Biochemist: An arginine stands out at this site, in a loop just ahead of two glutamates. The target is a CYTH domain-containing protein from Bacillus, possibly one domain of it, and the binder is a nanobody.

Target: MLKKEKYEIKFFLKLHRVLNEKFELNCEIIEEFDIKLKDVDETYIQFIDTNNRDMYTQGLILRNRIKREENTCELTYKKRYEIVKDDIQGALEKAKEDGFVVDKNEFNVEIDWGLTNKILNIVYKPDKQPQLSGLELPSVETLREMFFNNGPQIFFDSGKEIINHSVVYVPVFSRKFKGTFKNKEINLEIWSMAECKEPIVEISLEKFKSDEKDEANQYYNELKELLSTKVNEGWILKGKFSKTDWVMKKCK

Starting nanobody: QVQLVESGGGLVQAGGSLRLSCTASGRTLPDFTMAWFRQAPGKEREFLATVKSIGGKKYYMDSVKGRFTISRDKGKNTVYLQMDSLKPEDTAVYYCTALIFTPRPTTYWGQGTQVTVSS

In silico complex, binder last:
């Protein structure tokens, strides 16, 4: 038992049940979760990978989140492991076999708790945020340098040639709204890309600490039931979904 | 197309104050976040502050927090930068920007206004 992992409950929502025709949050979801519309967090997200998604197919995600209003970037290095039959220890062993030393404070361990699957994430975020030049989104050349210079060597042992052949995927425009479910903060995030006609919508709860797993399970079941019992077939989008997969498959 | 015009620059003594303004104009002006930058000779352009259209939230770099105040005129497409306790190192060309948050992000820049702080 690692005792530092965090749990994040997430569900994708049926966009036509929770957004109006302008792809804005409708009154029903705003009221249900007491959504604070004026506190929207607007960011851009860039993924870097080869055209063949060579990093993603090995569970590696390199992501830059751009906060234009603050003139900052936030890099994220993530390695993903599917949790089979709730075997968190098995996923941790796979991470150890790949060379990740998860007992140190160098990496965060986050468990995504979705509708149909659970994912263990080994996450690194650099302490210093890179500065933007003139509020423009970084070029692929700049992103390659940013990721190579700011990440642990383990992300590049097999991938330094791969980063040199990477492209930047079409930026995601993210609008994130805060709301409340019982005593917990929720996030409602709408992801849009210029090349896609329809956005995707995700609801998530604030992360639960390792000693809060039973509470997380209770919130998971209660939120799932609430979203599933809305009239007209509920609000939950069924199936296995990944935001990164959505970006890399639809707007390459 | 958005056009941005800065004004209010000039020469001021150290310890003095100036108020810069920036007026946005165009056919149909969307909601946008306004920002100020400056560029001293031989240096990279430096971000200073932003103010959002929705909610009016403001963000400042630490180097100017407490001395500079960004504000926005509600009935006009004008943003201000009030600069107090000016120092010679504040000498720069000051630029206004407008940030439009859509899936295709757009940034508009003004031409700049010179601020010179004498010792």
């Amino acid at each position: 038992m690692l005792k530092k992992e965090k749990y994040e409950i997430k569900f994708f929502l049926k966009l036509h049940r929770v957004l109006n025709e302008k792809f804005e949050l409708n009154c029903e979801i705003i009221e249900e979760f007491d959504i604070k519309l004026k506190d929207v967090d607007e960011t851009y997200i860039q993924f870097i990978d080869t055209n063949n998604r060579d990093m993603y197919t090995q569970g590696l995600i390199l992501r830059n989140r751009i906060k234009r209003e603050e003139n900052t970037c936030e890099l994220t290095y993530k390695k993903r492991y599917e949790i089979v039959k709730d075997d968190i220890q098995g996923a941790l062993e796979k991470a150890k076999e790949d060379g990740f030393v998860v007992d140190k404070n160098e990496f965060n361990v986050e468990i995504d708790w979705g509708l149909t699957n659970k994912i263990l994430n080994i996450v690194y975020k650099p302490d210093k945020q890179p500065q933007l030049s003139g509020l423009e989104l970084p070029s692929v050349e700049t992103l390659r340098e940013m990721f190579f210079n700011n990440g642990p060597q383990i992300f590049f042992d097999s991938g330094k040639e791969i980063i040199n052949h990477s492209v930047v995927y079409v930026p995601v425009f993210s609008r994130k709204f805060k709301g409340t479910f019982k005593n917990k903060e929720i996030n409602l995030e709408i992801w849009s890309m210029a090349e896609c006609k329809e956005p995707i919508v995700e609801i998530s709860l604030e992360k639960f600490k390792s000693d809060e797993k039973d509470e997380a399970n209770q919130y998971y079941n209660e939120l799932k039931e609430l979203l599933s019992t809305k009239v007209n077939e509920g609000w939950i989008l069924k199936g296995k979904f990944s935001k990164t997969d959505w970006v890399m498959k639809k707007c390459k | 197309q958005v056009q941005l015009v800065e004004s209010g620059g000039g020469l001021v003594q150290a310890g003095g104050s100036l108020r810069l303004s920036c007026t946005a104009s165009g056919r149909t002006l969307p909601d946008f976040t306004m920002a100020w930058f400056r560029q001293a000779p031989g240096k990279e352009r430096e971000f200073l502050a932003t103010v959002k259209s929705i909610g009016g939230k403001k963000y400042y770099m630490d180097s100017v927090k407490g001395r500079f105040t960004i504000s926005r005129d509600k009935g006009k497409n004008t943003v201000y930068l009030q600069m107090d306790s000016l120092k010679p190192e504040d000498t720069a060309v000051y630029y206004c920007t407008a940030l439009i948050f859509t899936p295709r992000p757009t940034t508009y820049w003004g031409q700049g206004t010179q601020v010179t702080v004498s010792s």

Structural biologist: That is target R68, followed by E69 and E70. Numbering runs sequentially along each chain, without an antibody scheme. Every structure and binding verdict here is computed, not measured. Each trial is compared with the reference, the best design so far.

Biochemist: Does K52R, in CDR2, make the binder less effective?

Structural biologist: Yes, it is predicted to be far less effective. Binder K52 forms a salt bridge with target E69 and hydrogen-bonds to the backbone of target V40. Arginine keeps the charge but yields no reliable pose, so its broader tip may not fit there.

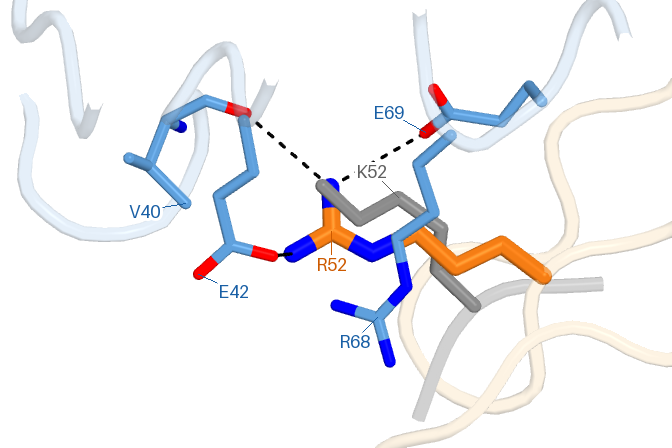
K52R near target V40, E42, R68 and E69, with the old side chain gray, the new one orange and target residues blue. These views use one predicted model apiece and draw its polar contacts as dashes; the discussion ignores those that don't recur across predictions.

Biochemist: Should I prioritize F101V, in CDR3?

Structural biologist: No, predicted binding falls sharply. The phenylalanine lies against target E42, Y44, R68 and F173, and with valine the complex cannot be modelled confidently. A short, branched side chain probably cannot span that surface.

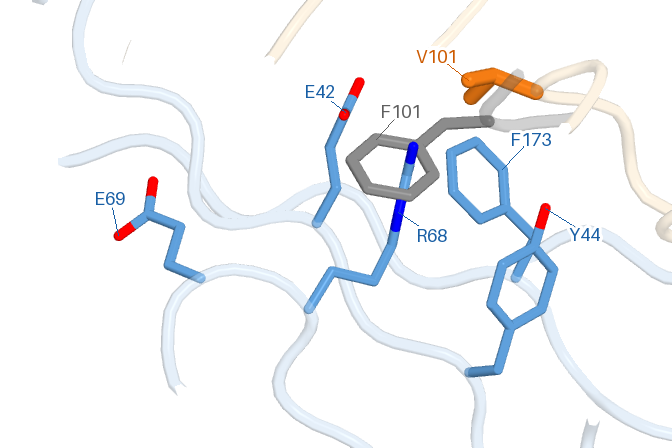
F101V beside target E42, Y44, R68, E69 and F173.

Biochemist: Does binding get better or worse with T33R, in CDR1?

Structural biologist: Much worse, by prediction. The threonine only grazes target E69. Arginine reaches the backbone of target R68 and E70 and touches L135, but the pose shifts. Despite new contacts elsewhere, binder T50 loses its hold on target E69, and binder F37 leaves target L135. The long side chain seems to force a poorer fit.

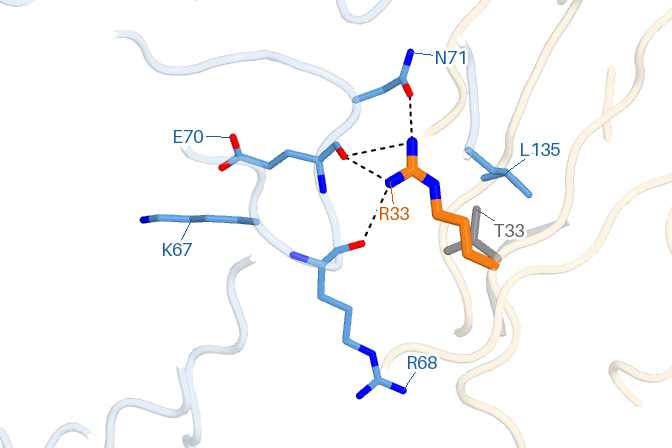
T33R, with the old binder laid onto the new pose, near target R68, E70 and L135.

Biochemist: Does Y59S, in CDR2, make a better or a worse binder?

Structural biologist: A worse one, as modelled. Both residues touch target E70, though serine offers less surface. Binder L99 and T106 also lose their contacts with target R68, for no evident local reason.

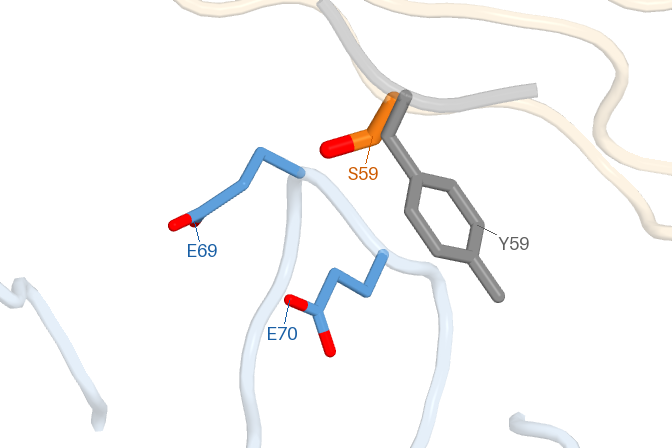
Y59S beside target E69 and E70.

Biochemist: Is the binder less effective with Y59I+T102A+P105V?

Structural biologist: Yes, far less, the prediction says, and no dependable pose emerges. In the reference, binder Y59 meets target E70, while in CDR3 the T102 backbone bonds to target Y44 and P105 rests on target Y44 and L137. Losing proline's rigidity could matter, but no swap can be singled out.

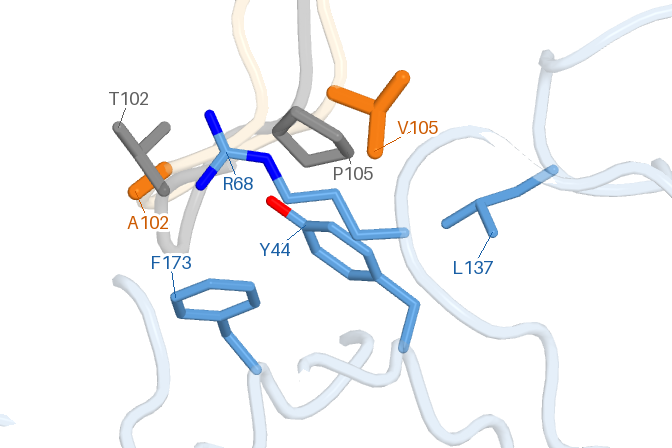
P105V and T102A near target Y44, R68, L137 and F173.

Biochemist: Would you prioritize I54T+L99M+T107D?

Structural biologist: Yes, predicted binding rises, and this becomes the reference. In CDR2, T54 touches target K38 as isoleucine does. In CDR3, M99 keeps leucine's contacts with target R68 and L135, while D107 turns a hydrogen bond to that arginine into a salt bridge. Binder D107, T97 and W109 all gain contact with target L135, though binder T106 loses its backbone bond to target R68. The charge pairing is a plausible contributor, but the credit belongs to the set.

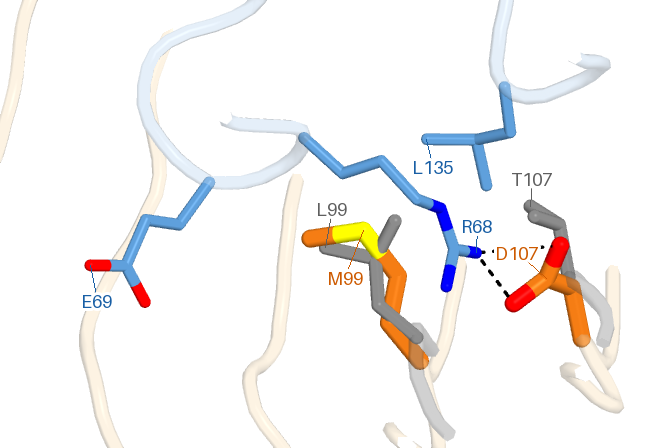
L99M and T107D near target R68, E69 and L135.

Biochemist: Better or worse with S53R, in CDR2?

Structural biologist: Better, most likely, so it joins the reference. Serine has no steady partner, whereas arginine forms a salt bridge with target E42. Its length and positive charge apparently put an idle position to use.

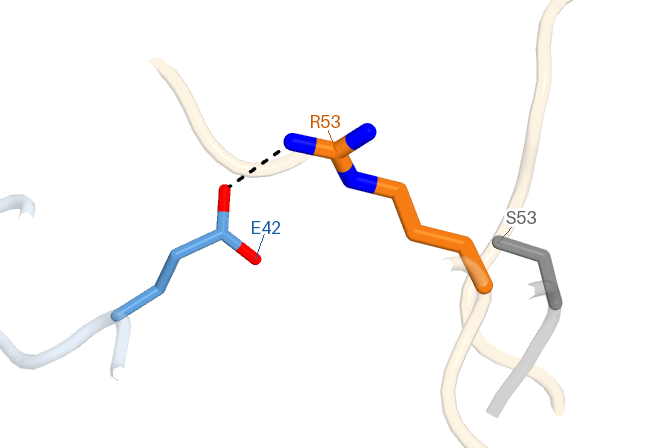
S53R beside target E42.

Biochemist: How do you assess R104W, in CDR3?

Structural biologist: As a worse binder, in the prediction. Arginine touches target A194, and tryptophan adds V170 and P171. Binder P105 gains target R68, but binder P103 comes away from target F173 and M193. The bulky ring may win its contacts at its neighbor's expense.

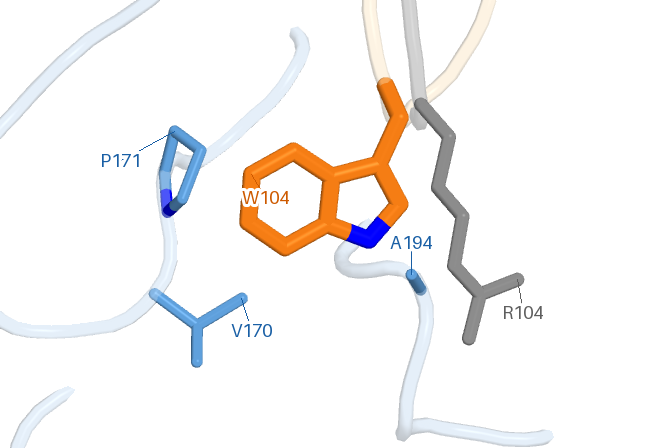
R104W near target V170, P171 and A194.

Biochemist: Does Y59K+R104V+P105F reduce the binder's effectiveness?

Structural biologist: Yes, the predicted drop is large. In the reference, binder Y59 lies along target E69 and E70, binder R104 meets target A194, and binder P105 meets target Y44. Lysine might seem suited to the glutamates, but the variant has no trustworthy pose, and the cause cannot be assigned to one swap.

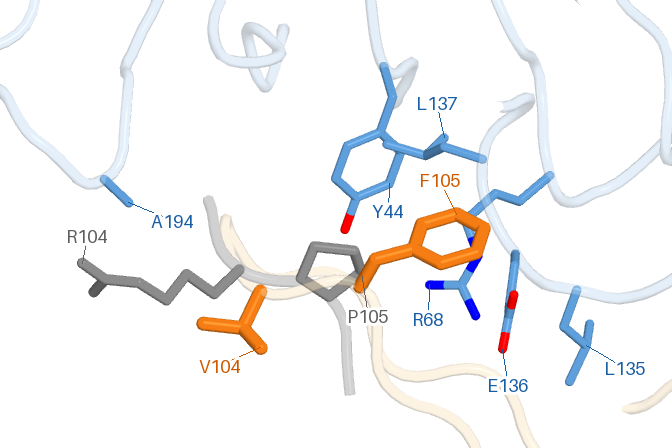
P105F and R104V near target Y44, R68, L137 and A194.

Biochemist: Should T50N+M99L+T102G be a priority?

Structural biologist: No, computed binding falls steeply. N50, in CDR2, keeps threonine's bond to the target E69 backbone, and G102 keeps the backbone bond to target Y44. L99 still touches target L135 but loses R68. Binder F37, K52 and F101 also lose contact with target G134, V40 and E42, respectively. Glycine may loosen CDR3, though these swaps are not separated.

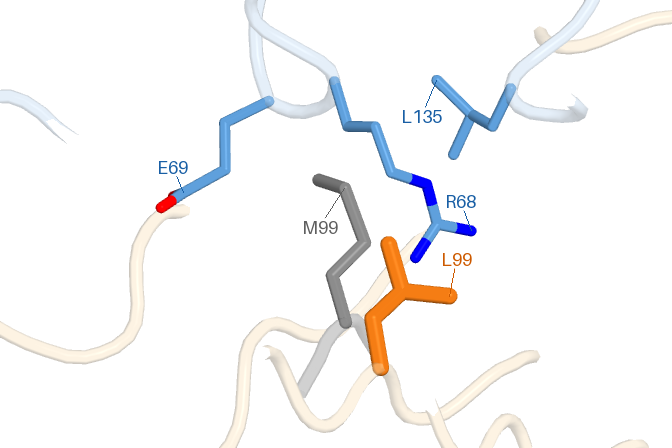
M99L near target R68, E69 and L135.

Biochemist: Which way does binding go with T102R?

Structural biologist: It is expected to get worse. Arginine gains a salt bridge with target E24 and touches F173, but sits near the positive target R175, and the backbone bond to target Y44 disappears. Repulsion and the lost bond probably outweigh the gains.

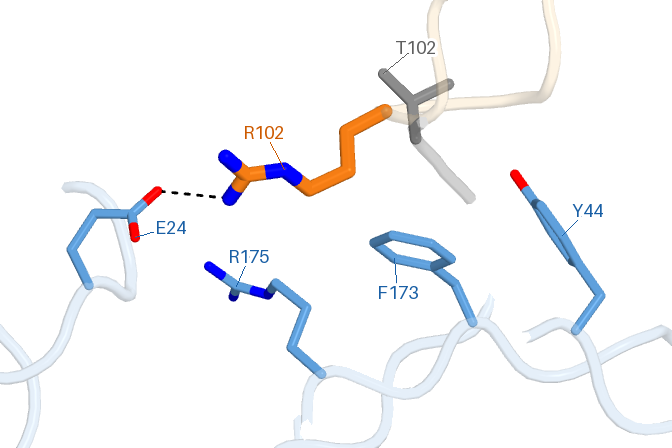
T102R among target E24, Y44, F173 and R175.

Biochemist: Is F101M+R104G+D107N, all in CDR3, a better or a worse binder?

Structural biologist: A far worse one by prediction, with no convincing pose. It gives up the ring lying against target Y44, R68 and F173, the side chain touching target A194, and the charge paired with target R68. Losing the ring fits the F101V result, but any of these could contribute.

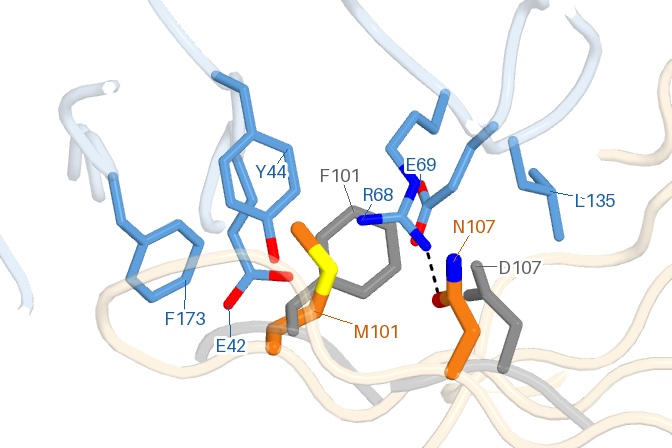
F101M and D107N near target Y44, R68, L135 and F173.

Biochemist: Does T33S make the binder less effective?

Structural biologist: No, it is predicted to be more effective, and it is carried forward. In the reference, threonine rests against target E69. Serine keeps that contact and adds a hydrogen bond. Binder M99 also reaches target E69, and the binder I100 backbone bonds to target R68. Taken with T33R, this suggests a tight spot where dropping a methyl lets the hydroxyl align.

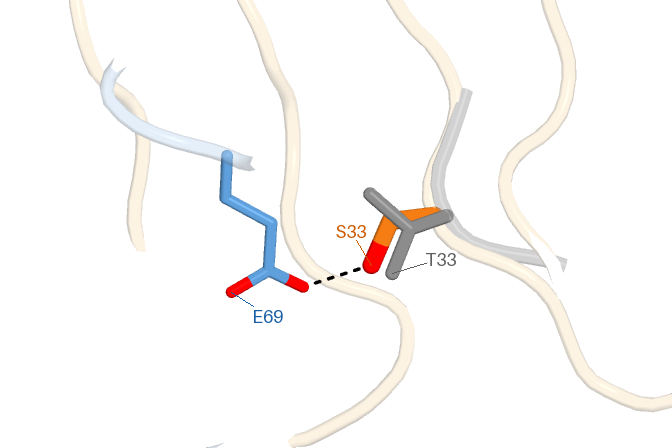
T33S beside target E69.

Biochemist: Should I prioritize R53M?

Structural biologist: No, modelled binding falls. Methionine is long but uncharged, and the salt bridge to target E42 goes with nothing steady in its place. Binder K52 picks up that glutamate but lies less closely against target E69. Binder T54 loses a bond to the target K38 backbone, and binder F101 loses target R68. Serine and methionine both trail arginine, which points to the charge.

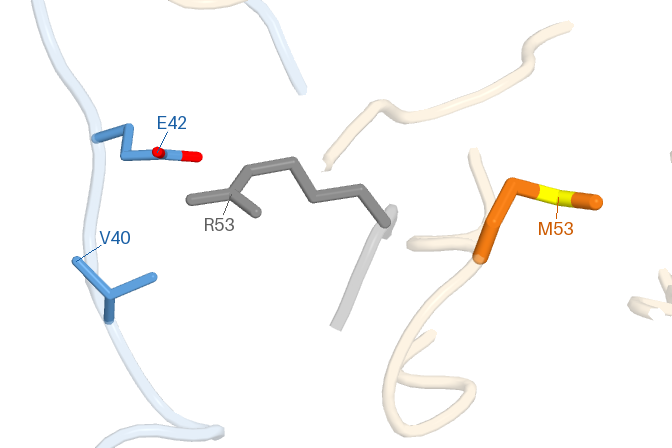
R53M near target V40 and E42.

Biochemist: Does binding improve or worsen with G55D, in CDR2?

Structural biologist: Most likely neither, and the reference stays. Glycine hardly reaches target K38, whereas aspartate lies against it but also approaches the negative target D39. Binder K52 switches its salt bridge from target E69 to D41, and binder T54 gains target V40. The gains and costs seem to cancel.

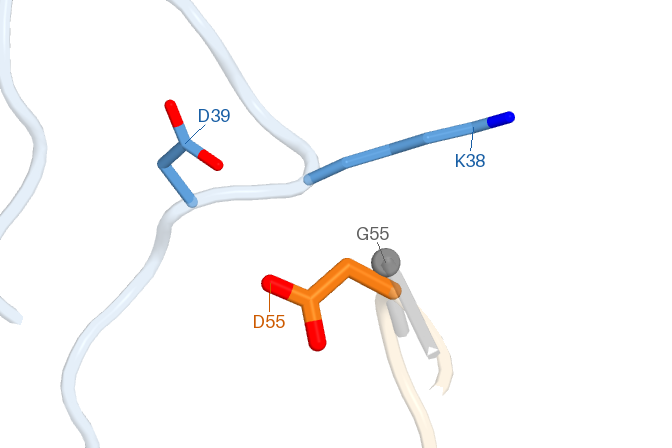
G55D beside target K38 and D39.

Biochemist: Does T102S make a better or a worse binder?

Structural biologist: Neither. It is predicted to stay comparable, so threonine remains. Both residues bond to target Y44 through the backbone, and the methyl appears dispensable.

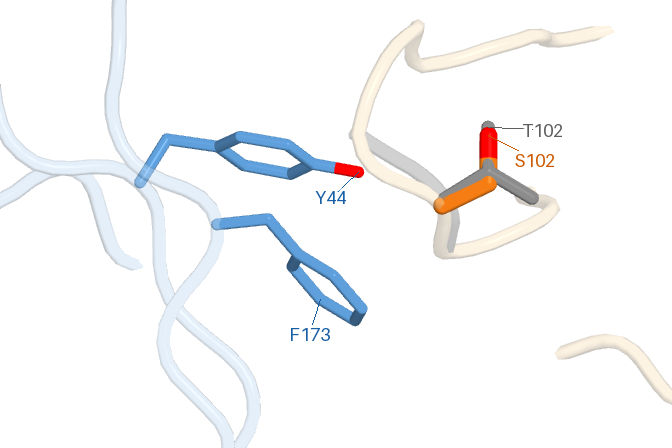
T102S near target Y44 and F173.

Biochemist: Which design comes out best overall?

Structural biologist: The one carrying T33S+S53R+I54T+L99M+T107D. Its predicted binding is far better than the start's, and its interface is modelled with confidence.

Final nanobody: QVQLVESGGGLVQAGGSLRLSCTASGRTLPDFSMAWFRQAPGKEREFLATVKRTGGKKYYMDSVKGRFTISRDKGKNTVYLQMDSLKPEDTAVYYCTAMIFTPRPTDYWGQGTQVTVSS

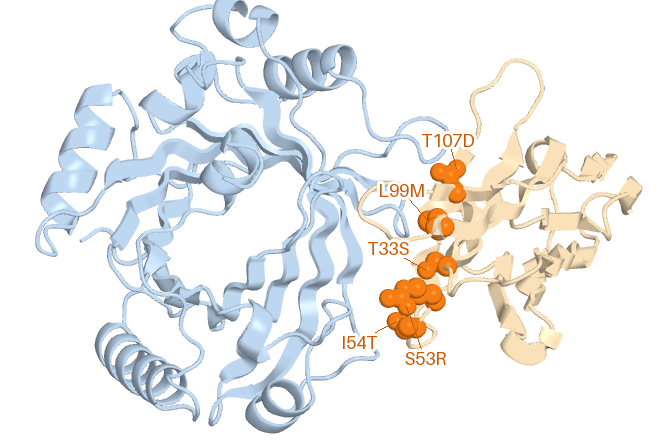
The final complex, with the target pale blue, the binder pale orange and side chains that differ from the start as orange spheres.

Biochemist: So what does this target want from a binder?

Structural biologist: The predictions favor polar partners for its acidic residues: a small serine at binder 33 and lysine at 52 for target E69, and arginine at 53 for target E42. They also favor keeping tyrosine at binder 59 against target E69 and E70, and threonine at 50 by the E69 backbone.

In CDR3, they favor phenylalanine at 101, spanning target Y44, R68 and F173, and threonine or serine at 102, keeping the backbone bond to Y44. Binder M99 and D107 meet target R68 and L135, though their benefit appears only together with T54. The best design also keeps binder P103, R104 and P105 along the target surface from A194 to Y44, and framework F37 and W109 against target L135.

The predictions argue against arginine at binder 33, 52 or 102, tryptophan at 104, shrinking the rings at 59 or 101, and removing the charge at 53. Added contacts tend to be favored only when the surrounding interface stays in place.